User: The target is the bacillithiol system redox-active protein YtxJ from Planococcaceae: MKQLKTVDDWYDVLNEAEHRPLILFKFSATCVASASAYKEMNELKSDLPIYLIIVQNARDVSNAIEADLGVRHESPQVLIMNSGRAIWQATHYKIKAKAIDQAIEQYVQ

The starting design is a 77-residue minibinder: NREQRVGSLPRLIVYILRKYVEKNGSENAEEIEEVAEKLESASPKNTEEIVKYMEILAKYDEKARELLERFKEVISQ

Predicted structure:
């Protein structure tokens, strides 16, 4: 997983998402569900890039993502991006490796 | 998602051009910045004005031209 630390990093990723699918993972160390979500994200079978946002250290990045995608912020949160849009999400304990791999197969060509 | 794309695509174009100018310089840097500021101030409801400014910026960068075309697709839906 590659970490986004700045808003500039986010716009590089948003530009990449115009051309290829990718995964955003918002993580909060203070949320109990984040440990479970982190384990699930390490169990994905997919080759898609995964970009990590540690919300406590990158609130401006989290805010920019919410504004640009129009998706309400949650923590933990996983977003699948395709063609510059968030096309699928899961939050909290719904973040499961199997669910994400199925969503990739269903929504990403 | 149309409303989100109408907002995010102009912001992405502005980011791309400002980053290019900061890194590489440009004989057109002053014009690029002036148009970028106008684009940032434009109402998201005024898509005709947004397209006008994006077309000016698209003259300077191929990625900006691609994003302009995607913006036009979004507003035509």
């Amino acid at each position: 997983m590659k970490q986004l630390k700045t808003v500039d990093d986010w716009y590089d990723v948003l530009n990449e998402a115009e051309h290829r699918p990718l995964i955003l993972f918002k993580f909060s160390a203070t949320c109990v569900a984040s440990a479970s979500a982190y384990k699930e994200m390490n169990e994905l079978k997919s080759d898609l890039p995964i970009y990590l946002i540690i919300v406590q250290n990158a609130r401006d990045v989290s805010n920019a993502i919410e504004a640009d995608l129009g998706v309400r912020h949650e923590s933990p949160q996983v977003l699948i991006m395709n063609s510059g849009r968030a096309i699928w999400q899961a939050t909290h304990y719904k973040i499961k490796a199997k669910a994400i791999d199925q969503a990739i197969e269903q929504y990403v060509q | 998602n149309r409303e989100q794309r109408v907002g995010s695509l102009p912001r992405l174009i502005v980011y791309i051009l400002r980053k290019y100018v900061e890194k590489n310089g440009s004989e057109n840097a002053e014009e690029i910045e002036e148009v970028a500021e106008k684009l940032e101030s434009a109402s998201p409801k005024n898509t005709e004005e947004i397209v006008k400014y994006m077309e000016i910026l698209a003259k300077y960068d191929e990625k900006a031209r691609e994003l302009l075309e995607r913006f036009k697709e979004v507003i035509s839906q």

How does it sit on the target?

Advisor: Its first and fourth helices lie against a mostly helical, acidic surface. From helix 1, Arg5, Arg11 and Lys19 form salt bridges with the target's Glu18, Asp68 and Asp12, respectively, while Gln4, Ser8, Leu12 and Tyr15 pack against nearby target residues. From helix 4, Leu67 and Arg70 meet the target's Glu18. All structures and effects here come from computation, not from experimental measurement.

User: What do Ser8→Ala and Tyr15→His do together?

Advisor: The binder's Ser8 rests on the target's Asp68. Its Tyr15 packs on the target's Asp8 and Tyr11 and hydrogen-bonds to Asp12 and the Asp8 backbone. Predicted affinity rises, making this mutant the current lead. Ala8 keeps its packing, and His15 loses only the backbone bond. Alanine may stabilize the helix, and histidine offers a compact polar ring, but neither can be credited alone.

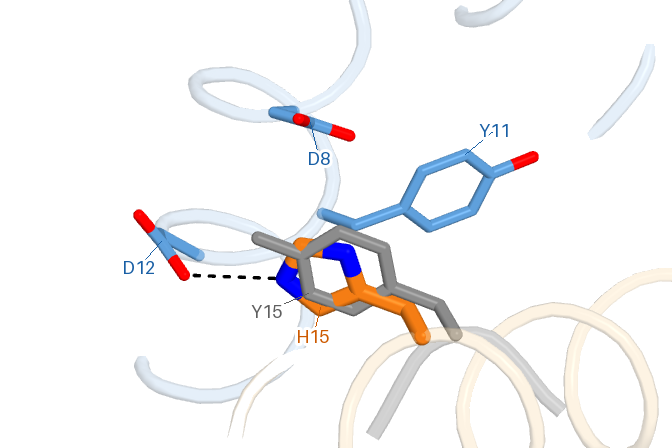
Tyr15→His beside the target's Asp8, Tyr11 and Asp12, with the old side chain gray, the new one orange and target residues blue. The close-ups each come from a single predicted structure, whose polar contacts are dashed; the description keeps to bonds found in a majority of the models.

User: What about Leu12→Ile with Lys19→Tyr?

Advisor: In the current lead, Leu12 nestles against the target's Tyr11, Asn15 and Glu18, and Lys19 pairs with its Asp12. Predicted binding is far weaker, and no reliable pose emerges. Isoleucine branches closer to the backbone and tyrosine cannot form a salt bridge, so either could be responsible.

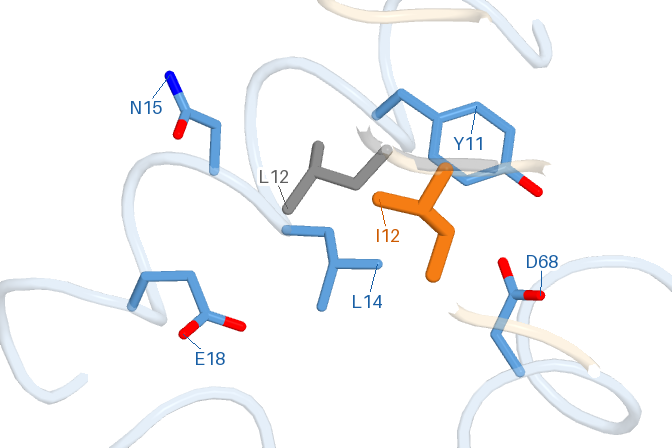
Leu12→Ile, overlaid on the lead's pose, near the target's Tyr11, Asn15 and Glu18.

User: And Arg5→Tyr?

Advisor: The binder's Arg5 forms a salt bridge with the target's Glu18, bonds to the Gly84 backbone and packs against Gly84 and Arg85. The mutation is predicted to impair binding. Tyrosine keeps the packing and hydrogen-bonds to Glu18, but the charge pairing and backbone bond go, which probably explains the loss. The binder's Arg70 also loses its bond to the Glu18 backbone.

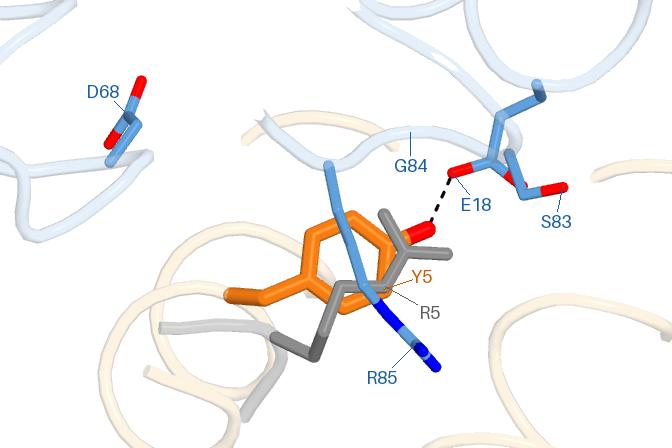
Arg5→Tyr among the target's Glu18, Gly84 and Arg85.

User: How does Leu12→Asn fare?

Advisor: This replaces the leucine lying on the target's Tyr11, Asn15 and Glu18. Predicted affinity falls sharply, with no dependable placement of the binder. Asparagine is similar in size but polar, suggesting that this spot needs a hydrophobic side chain.

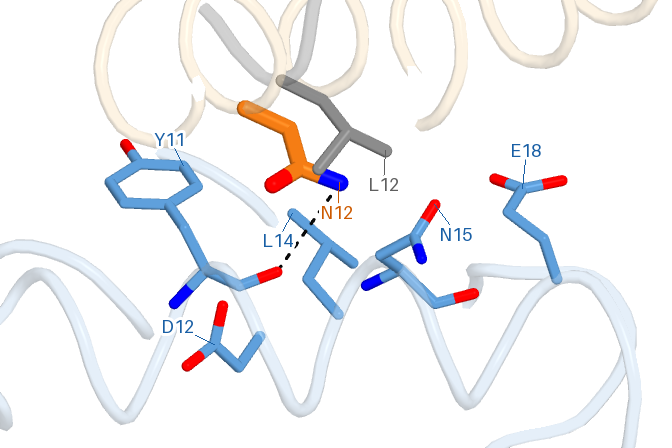
Leu12→Asn facing the target's Tyr11, Asn15 and Glu18.

User: What about Leu12→Ala?

Advisor: The same packing around the target's Tyr11 is at stake. The mutation is predicted to be severely damaging, and the pose is again uncertain. A methyl group presumably cannot fill the space leucine occupies, so being nonpolar is not enough.

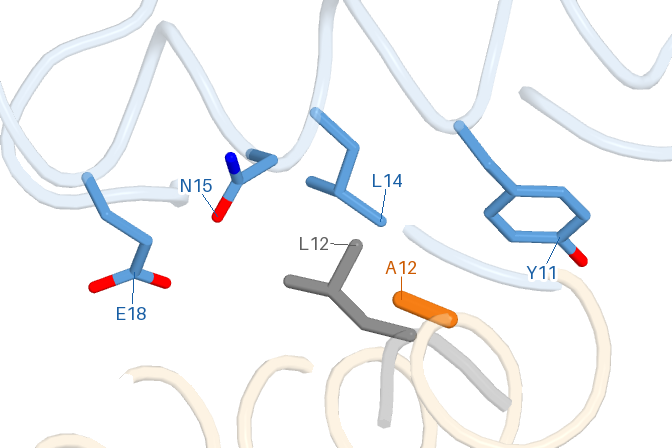
Leu12→Ala opposite the target's Tyr11, Leu14, Asn15 and Glu18.

User: Suppose Arg5→Tyr is combined with Tyr20→His.

Advisor: The binder's Arg5 links the target's Glu18 and Gly84, while its Tyr20 has no consistent target contact. Predicted binding is weaker than the current lead's. His20 makes no lasting contact either, and Tyr5 again trades the salt bridge for a hydrogen bond. Since Arg5→Tyr alone gives a similar result, it is the likely cause.

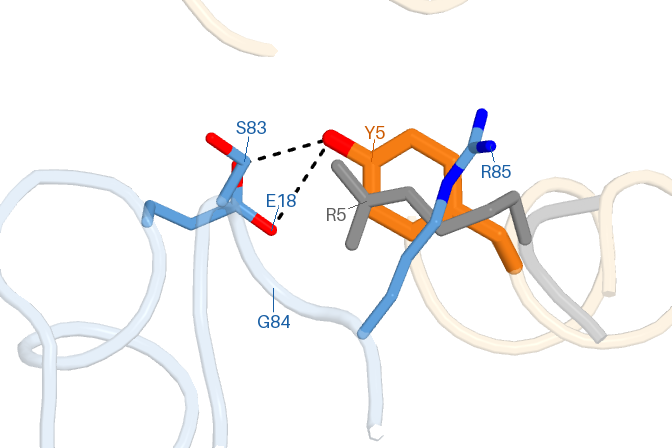
Arg5→Tyr beside the target's Glu18, Ser83, Gly84 and Arg85.

User: What happens with Leu12→Glu?

Advisor: The binder's leucine touches the target's Glu18 as well as Tyr11 and Asn15. Predicted affinity drops steeply, leaving no trustworthy pose. Glutamate would put a negative charge beside Glu18 and remove hydrophobic packing, the probable loss with asparagine and alanine too.

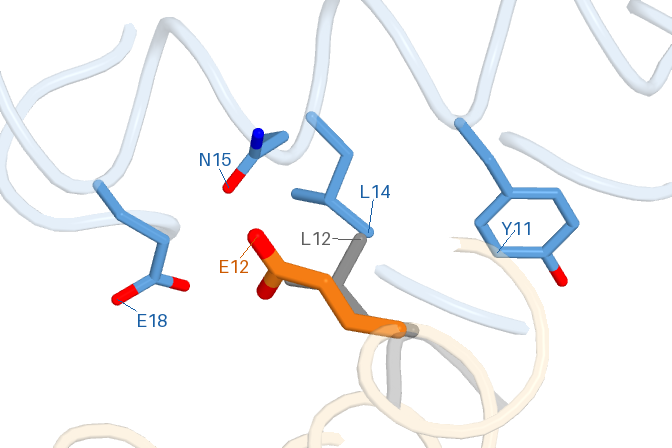
Leu12→Glu, overlaid on the lead's pose, near the target's Tyr11, Asn15 and Glu18.

User: And His15→Asn?

Advisor: The binder's His15 lies against the target's Asp8 and Tyr11 and hydrogen-bonds to Asp12. This mutation is predicted to impair binding greatly, and the complex cannot be placed with confidence. Asparagine can hydrogen-bond but lacks the ring shared by histidine and tyrosine, so a flat packing surface probably matters.

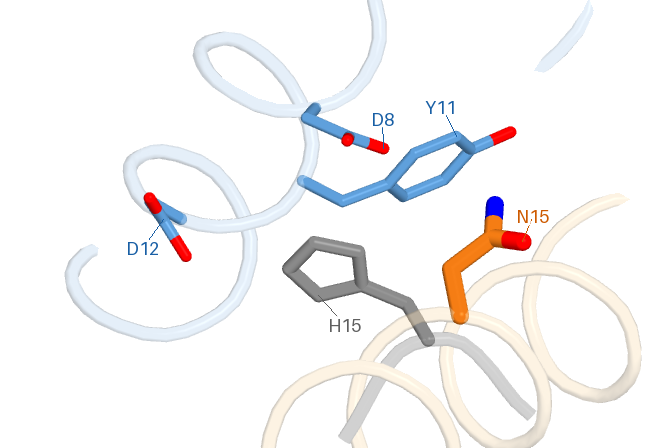
His15→Asn, overlaid on the lead's pose, by the target's Asp8, Tyr11 and Asp12.

User: What do Ile16→Val and Glu37→Lys do?

Advisor: The binder's Ile16 only grazes the target's Asn15, and Glu37, on helix 2, has no steady target contact. The pair is predicted to be advantageous, and the current lead now carries both. Val16 still just grazes Asn15 and Lys37 makes no lasting contact, so the contacts do not explain the gain.

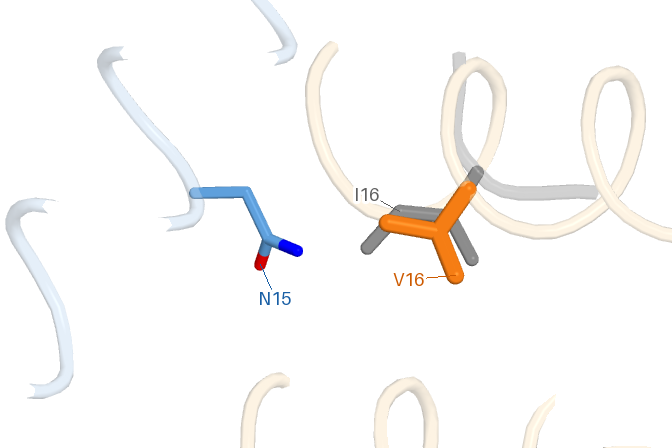
Ile16→Val near the target's Asn15.

User: How about Ala8→Met with Leu9→Ser?

Advisor: The binder's Ala8 sits against the target's Asp68, while Leu9 brushes its Glu18. Predicted binding is much weaker, without a credible pose. Methionine may crowd the interface, or serine may unsettle helix 1; this mutant cannot separate the two.

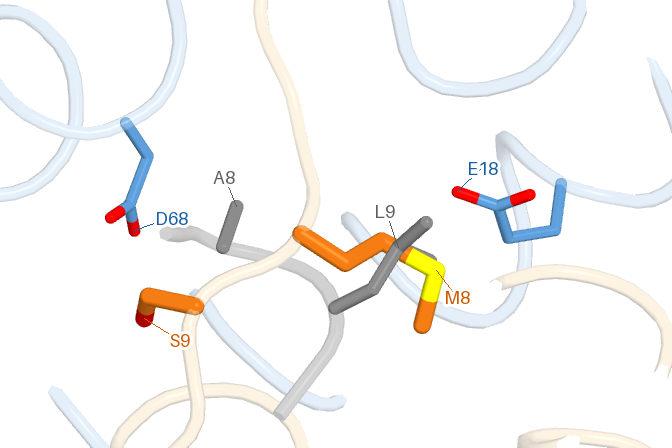
Leu9→Ser and Ala8→Met, overlaid on the lead's pose, with the target's Glu18 and Asp68.

User: What does Lys63→Glu do?

Advisor: Lys63, on the binder's helix 4, hardly reaches the target's Asn15. Predicted affinity rises, and this mutant becomes the current lead. Glu63 hydrogen-bonds to Asn15 and packs against the target's His19. Its carboxylate can accept a bond from the asparagine amide, which lysine cannot, so an acid seems to suit this corner of an otherwise acidic surface.

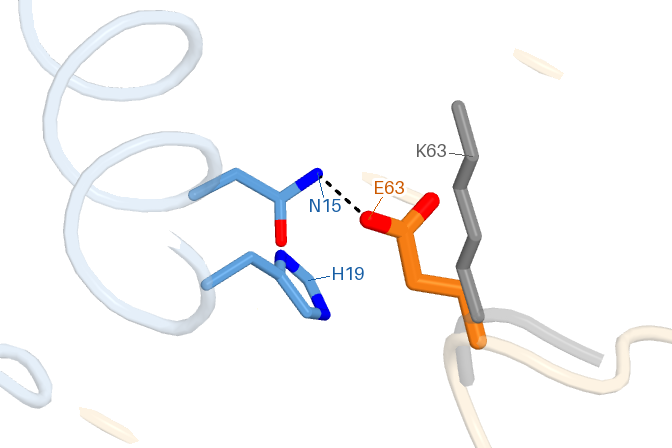
Lys63→Glu beside the target's Asn15 and His19.

User: And Glu66→Gln?

Advisor: The binder's Glu66 hydrogen-bonds to the target's His19. The mutation is predicted to be tolerated, with essentially no change, so the current lead keeps Glu66. Gln66 makes only a glancing contact, but the binder's Glu63 switches from packing on His19 to hydrogen-bonding with it, which may compensate.

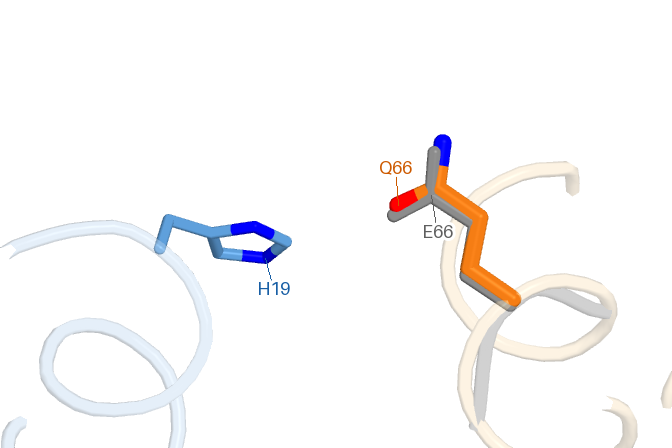
Glu66→Gln next to the target's His19.

User: What about Glu66→Met with Arg70→Pro?

Advisor: The binder's Glu66 bonds to the target's His19, and Arg70 holds the target's Glu18 through a salt bridge, packing and a backbone hydrogen bond. Predicted affinity falls heavily, and no convincing pose remains. Proline would remove the arginine's interactions and could distort helix 4, making it the likelier cause, though methionine may contribute.

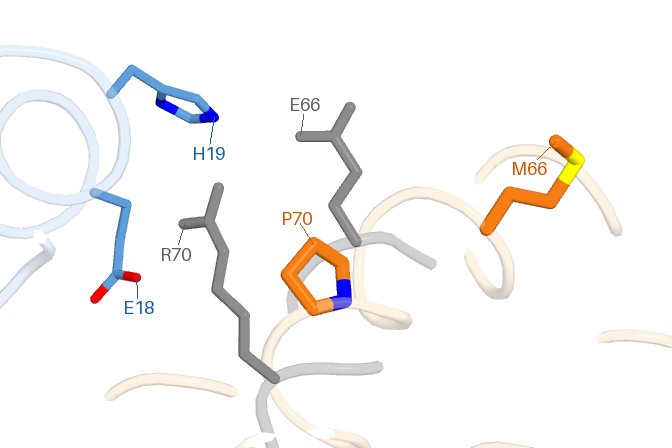
Arg70→Pro and Glu66→Met, overlaid on the lead's pose, with the target's Glu18 and His19.

User: How do Leu9→Phe and Glu63→Arg fare?

Advisor: The binder's Leu9 lightly touches the target's Glu18, and Glu63 engages its Asn15 and His19. Together they are predicted to be very damaging, and the binder's placement is unreliable. Arginine gives up the hydrogen-bond acceptor, but earlier leads hold their pose with lysine there, so the bulk of phenylalanine may also matter.

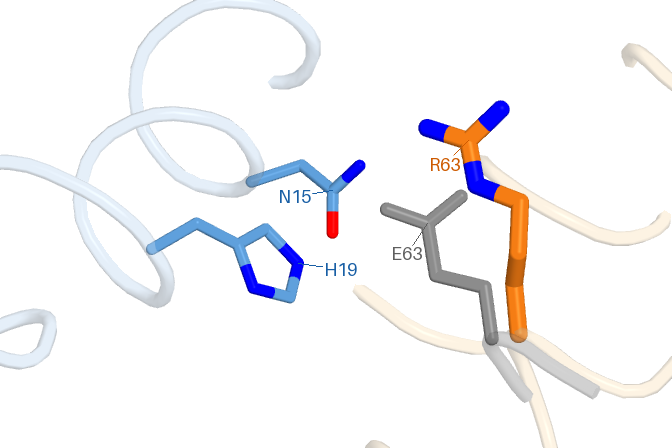
Glu63→Arg near the target's Asn15 and His19.

User: What happens with Ala8→Arg?

Advisor: The binder's alanine packs against the target's Asp68. Predicted binding is far weaker, with no secure pose. Although arginine could in principle pair with aspartate, there is probably too little room. That fits serine and alanine both sitting here, and the loss of the pose in the methionine mutant.

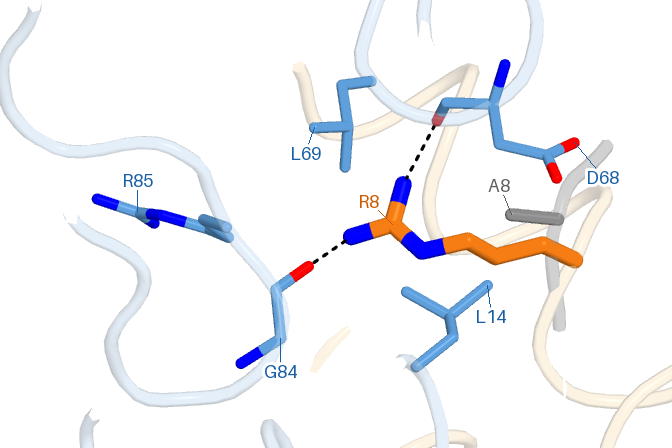
Ala8→Arg among the target's Leu14, Asp68, Leu69, Gly84 and Arg85.

User: And Leu67→Asn?

Advisor: The binder's Leu67 rests on the target's Glu18. The mutation is predicted to impair binding severely. Asn67 merely skims the target's Asn15, while the binder's Glu66 loses its bond to His19 and Arg70 its bond to the Glu18 backbone. Leucine's packing likely holds helix 4 in position for those polar contacts.

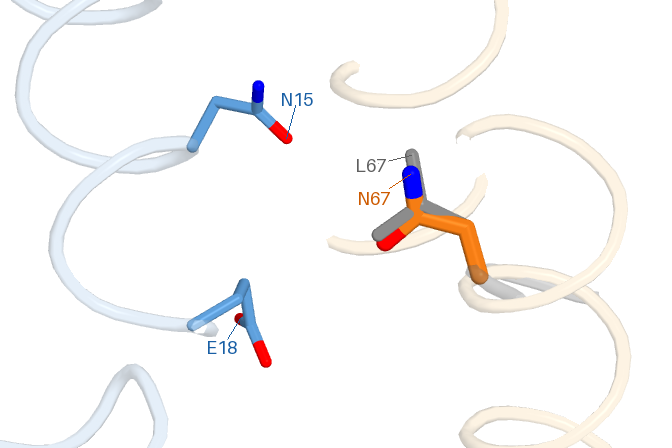
Leu67→Asn by the target's Asn15 and Glu18.

User: What does Gln4→Ala do?

Advisor: The binder's Gln4 lies across the target's Asp68, Leu69 and Gly70. The mutation is predicted to improve binding and joins the current lead. Ala4 touches only Leu69, but the binder's Arg5 gains a hydrogen bond to the target's Ser83 backbone. A smaller side chain may let this end of the helix settle more favorably.

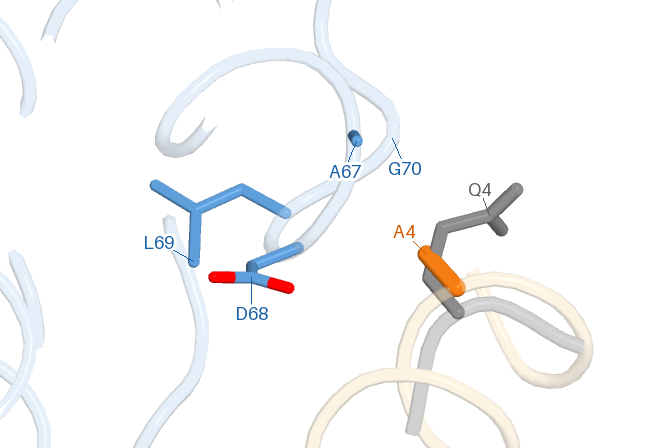
Gln4→Ala beside the target's Asp68, Leu69 and Gly70.

User: What about Ala4→Val?

Advisor: The binder's alanine packs against the target's Leu69. With valine, predicted affinity falls. Val4 reaches the target's Gly70 too, but the bond from the binder's Arg5 to Ser83 disappears. As with glutamine, extra bulk seems to add contact at the expense of the neighboring arginine's position.

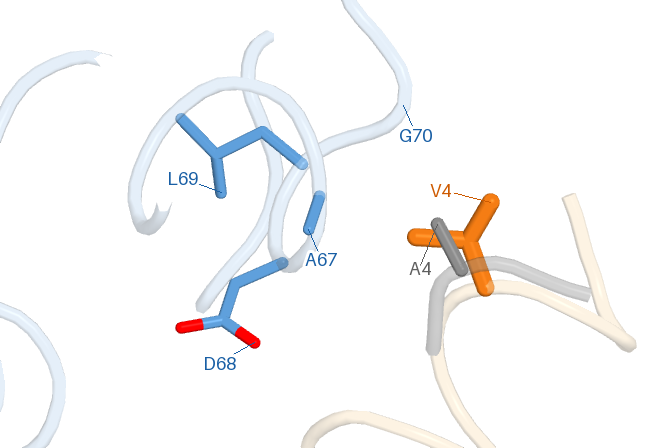
Ala4→Val beside the target's Leu69 and Gly70.

User: Which design comes out best overall?

Advisor: The current lead, carrying Gln4→Ala, Ser8→Ala, Tyr15→His, Ile16→Val, Glu37→Lys and Lys63→Glu. Its predicted binding is far stronger than the starting design's, and its interface is modelled with confidence.

Its sequence is: NREARVGALPRLIVHVLRKYVEKNGSENAEEIEEVAKKLESASPKNTEEIVKYMEILAKYDEEARELLERFKEVISQ

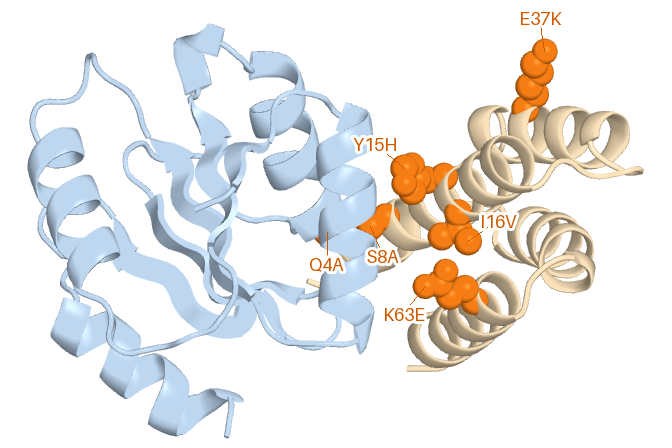
The final complex, with the target pale blue, the binder pale orange and side chains that differ from the start as orange spheres.

User: So what does this target want from a binder?

Advisor: The predictions favor a hydrophobic center with well-placed polar groups around it. The binder's Leu12 packs on the target's Tyr11, Leu14, Asn15 and Glu18, and Leu67 on Glu18. Position 15 suits a hydrogen-bonding ring that can reach the target's Tyr11 and Asp12, and positions 4 and 8 suit alanine.

Around that center, the binder's Arg5 and Arg70 pair with the target's Glu18, Arg11 with Asp68, and Lys19 with Asp8 in the final model, although only Arg5 among these is changed on its own. Glutamate is favored at position 63, facing the target's Asn15, while position 66 accepts glutamate or glutamine.

The predictions argue against polar replacements for either leucine, shrinking Leu12, dropping the ring at 15, swapping Arg5 for tyrosine and adding bulk at 4 or 8. Proline at 70 and changes to Leu9 also look risky, though that evidence comes only from double mutants.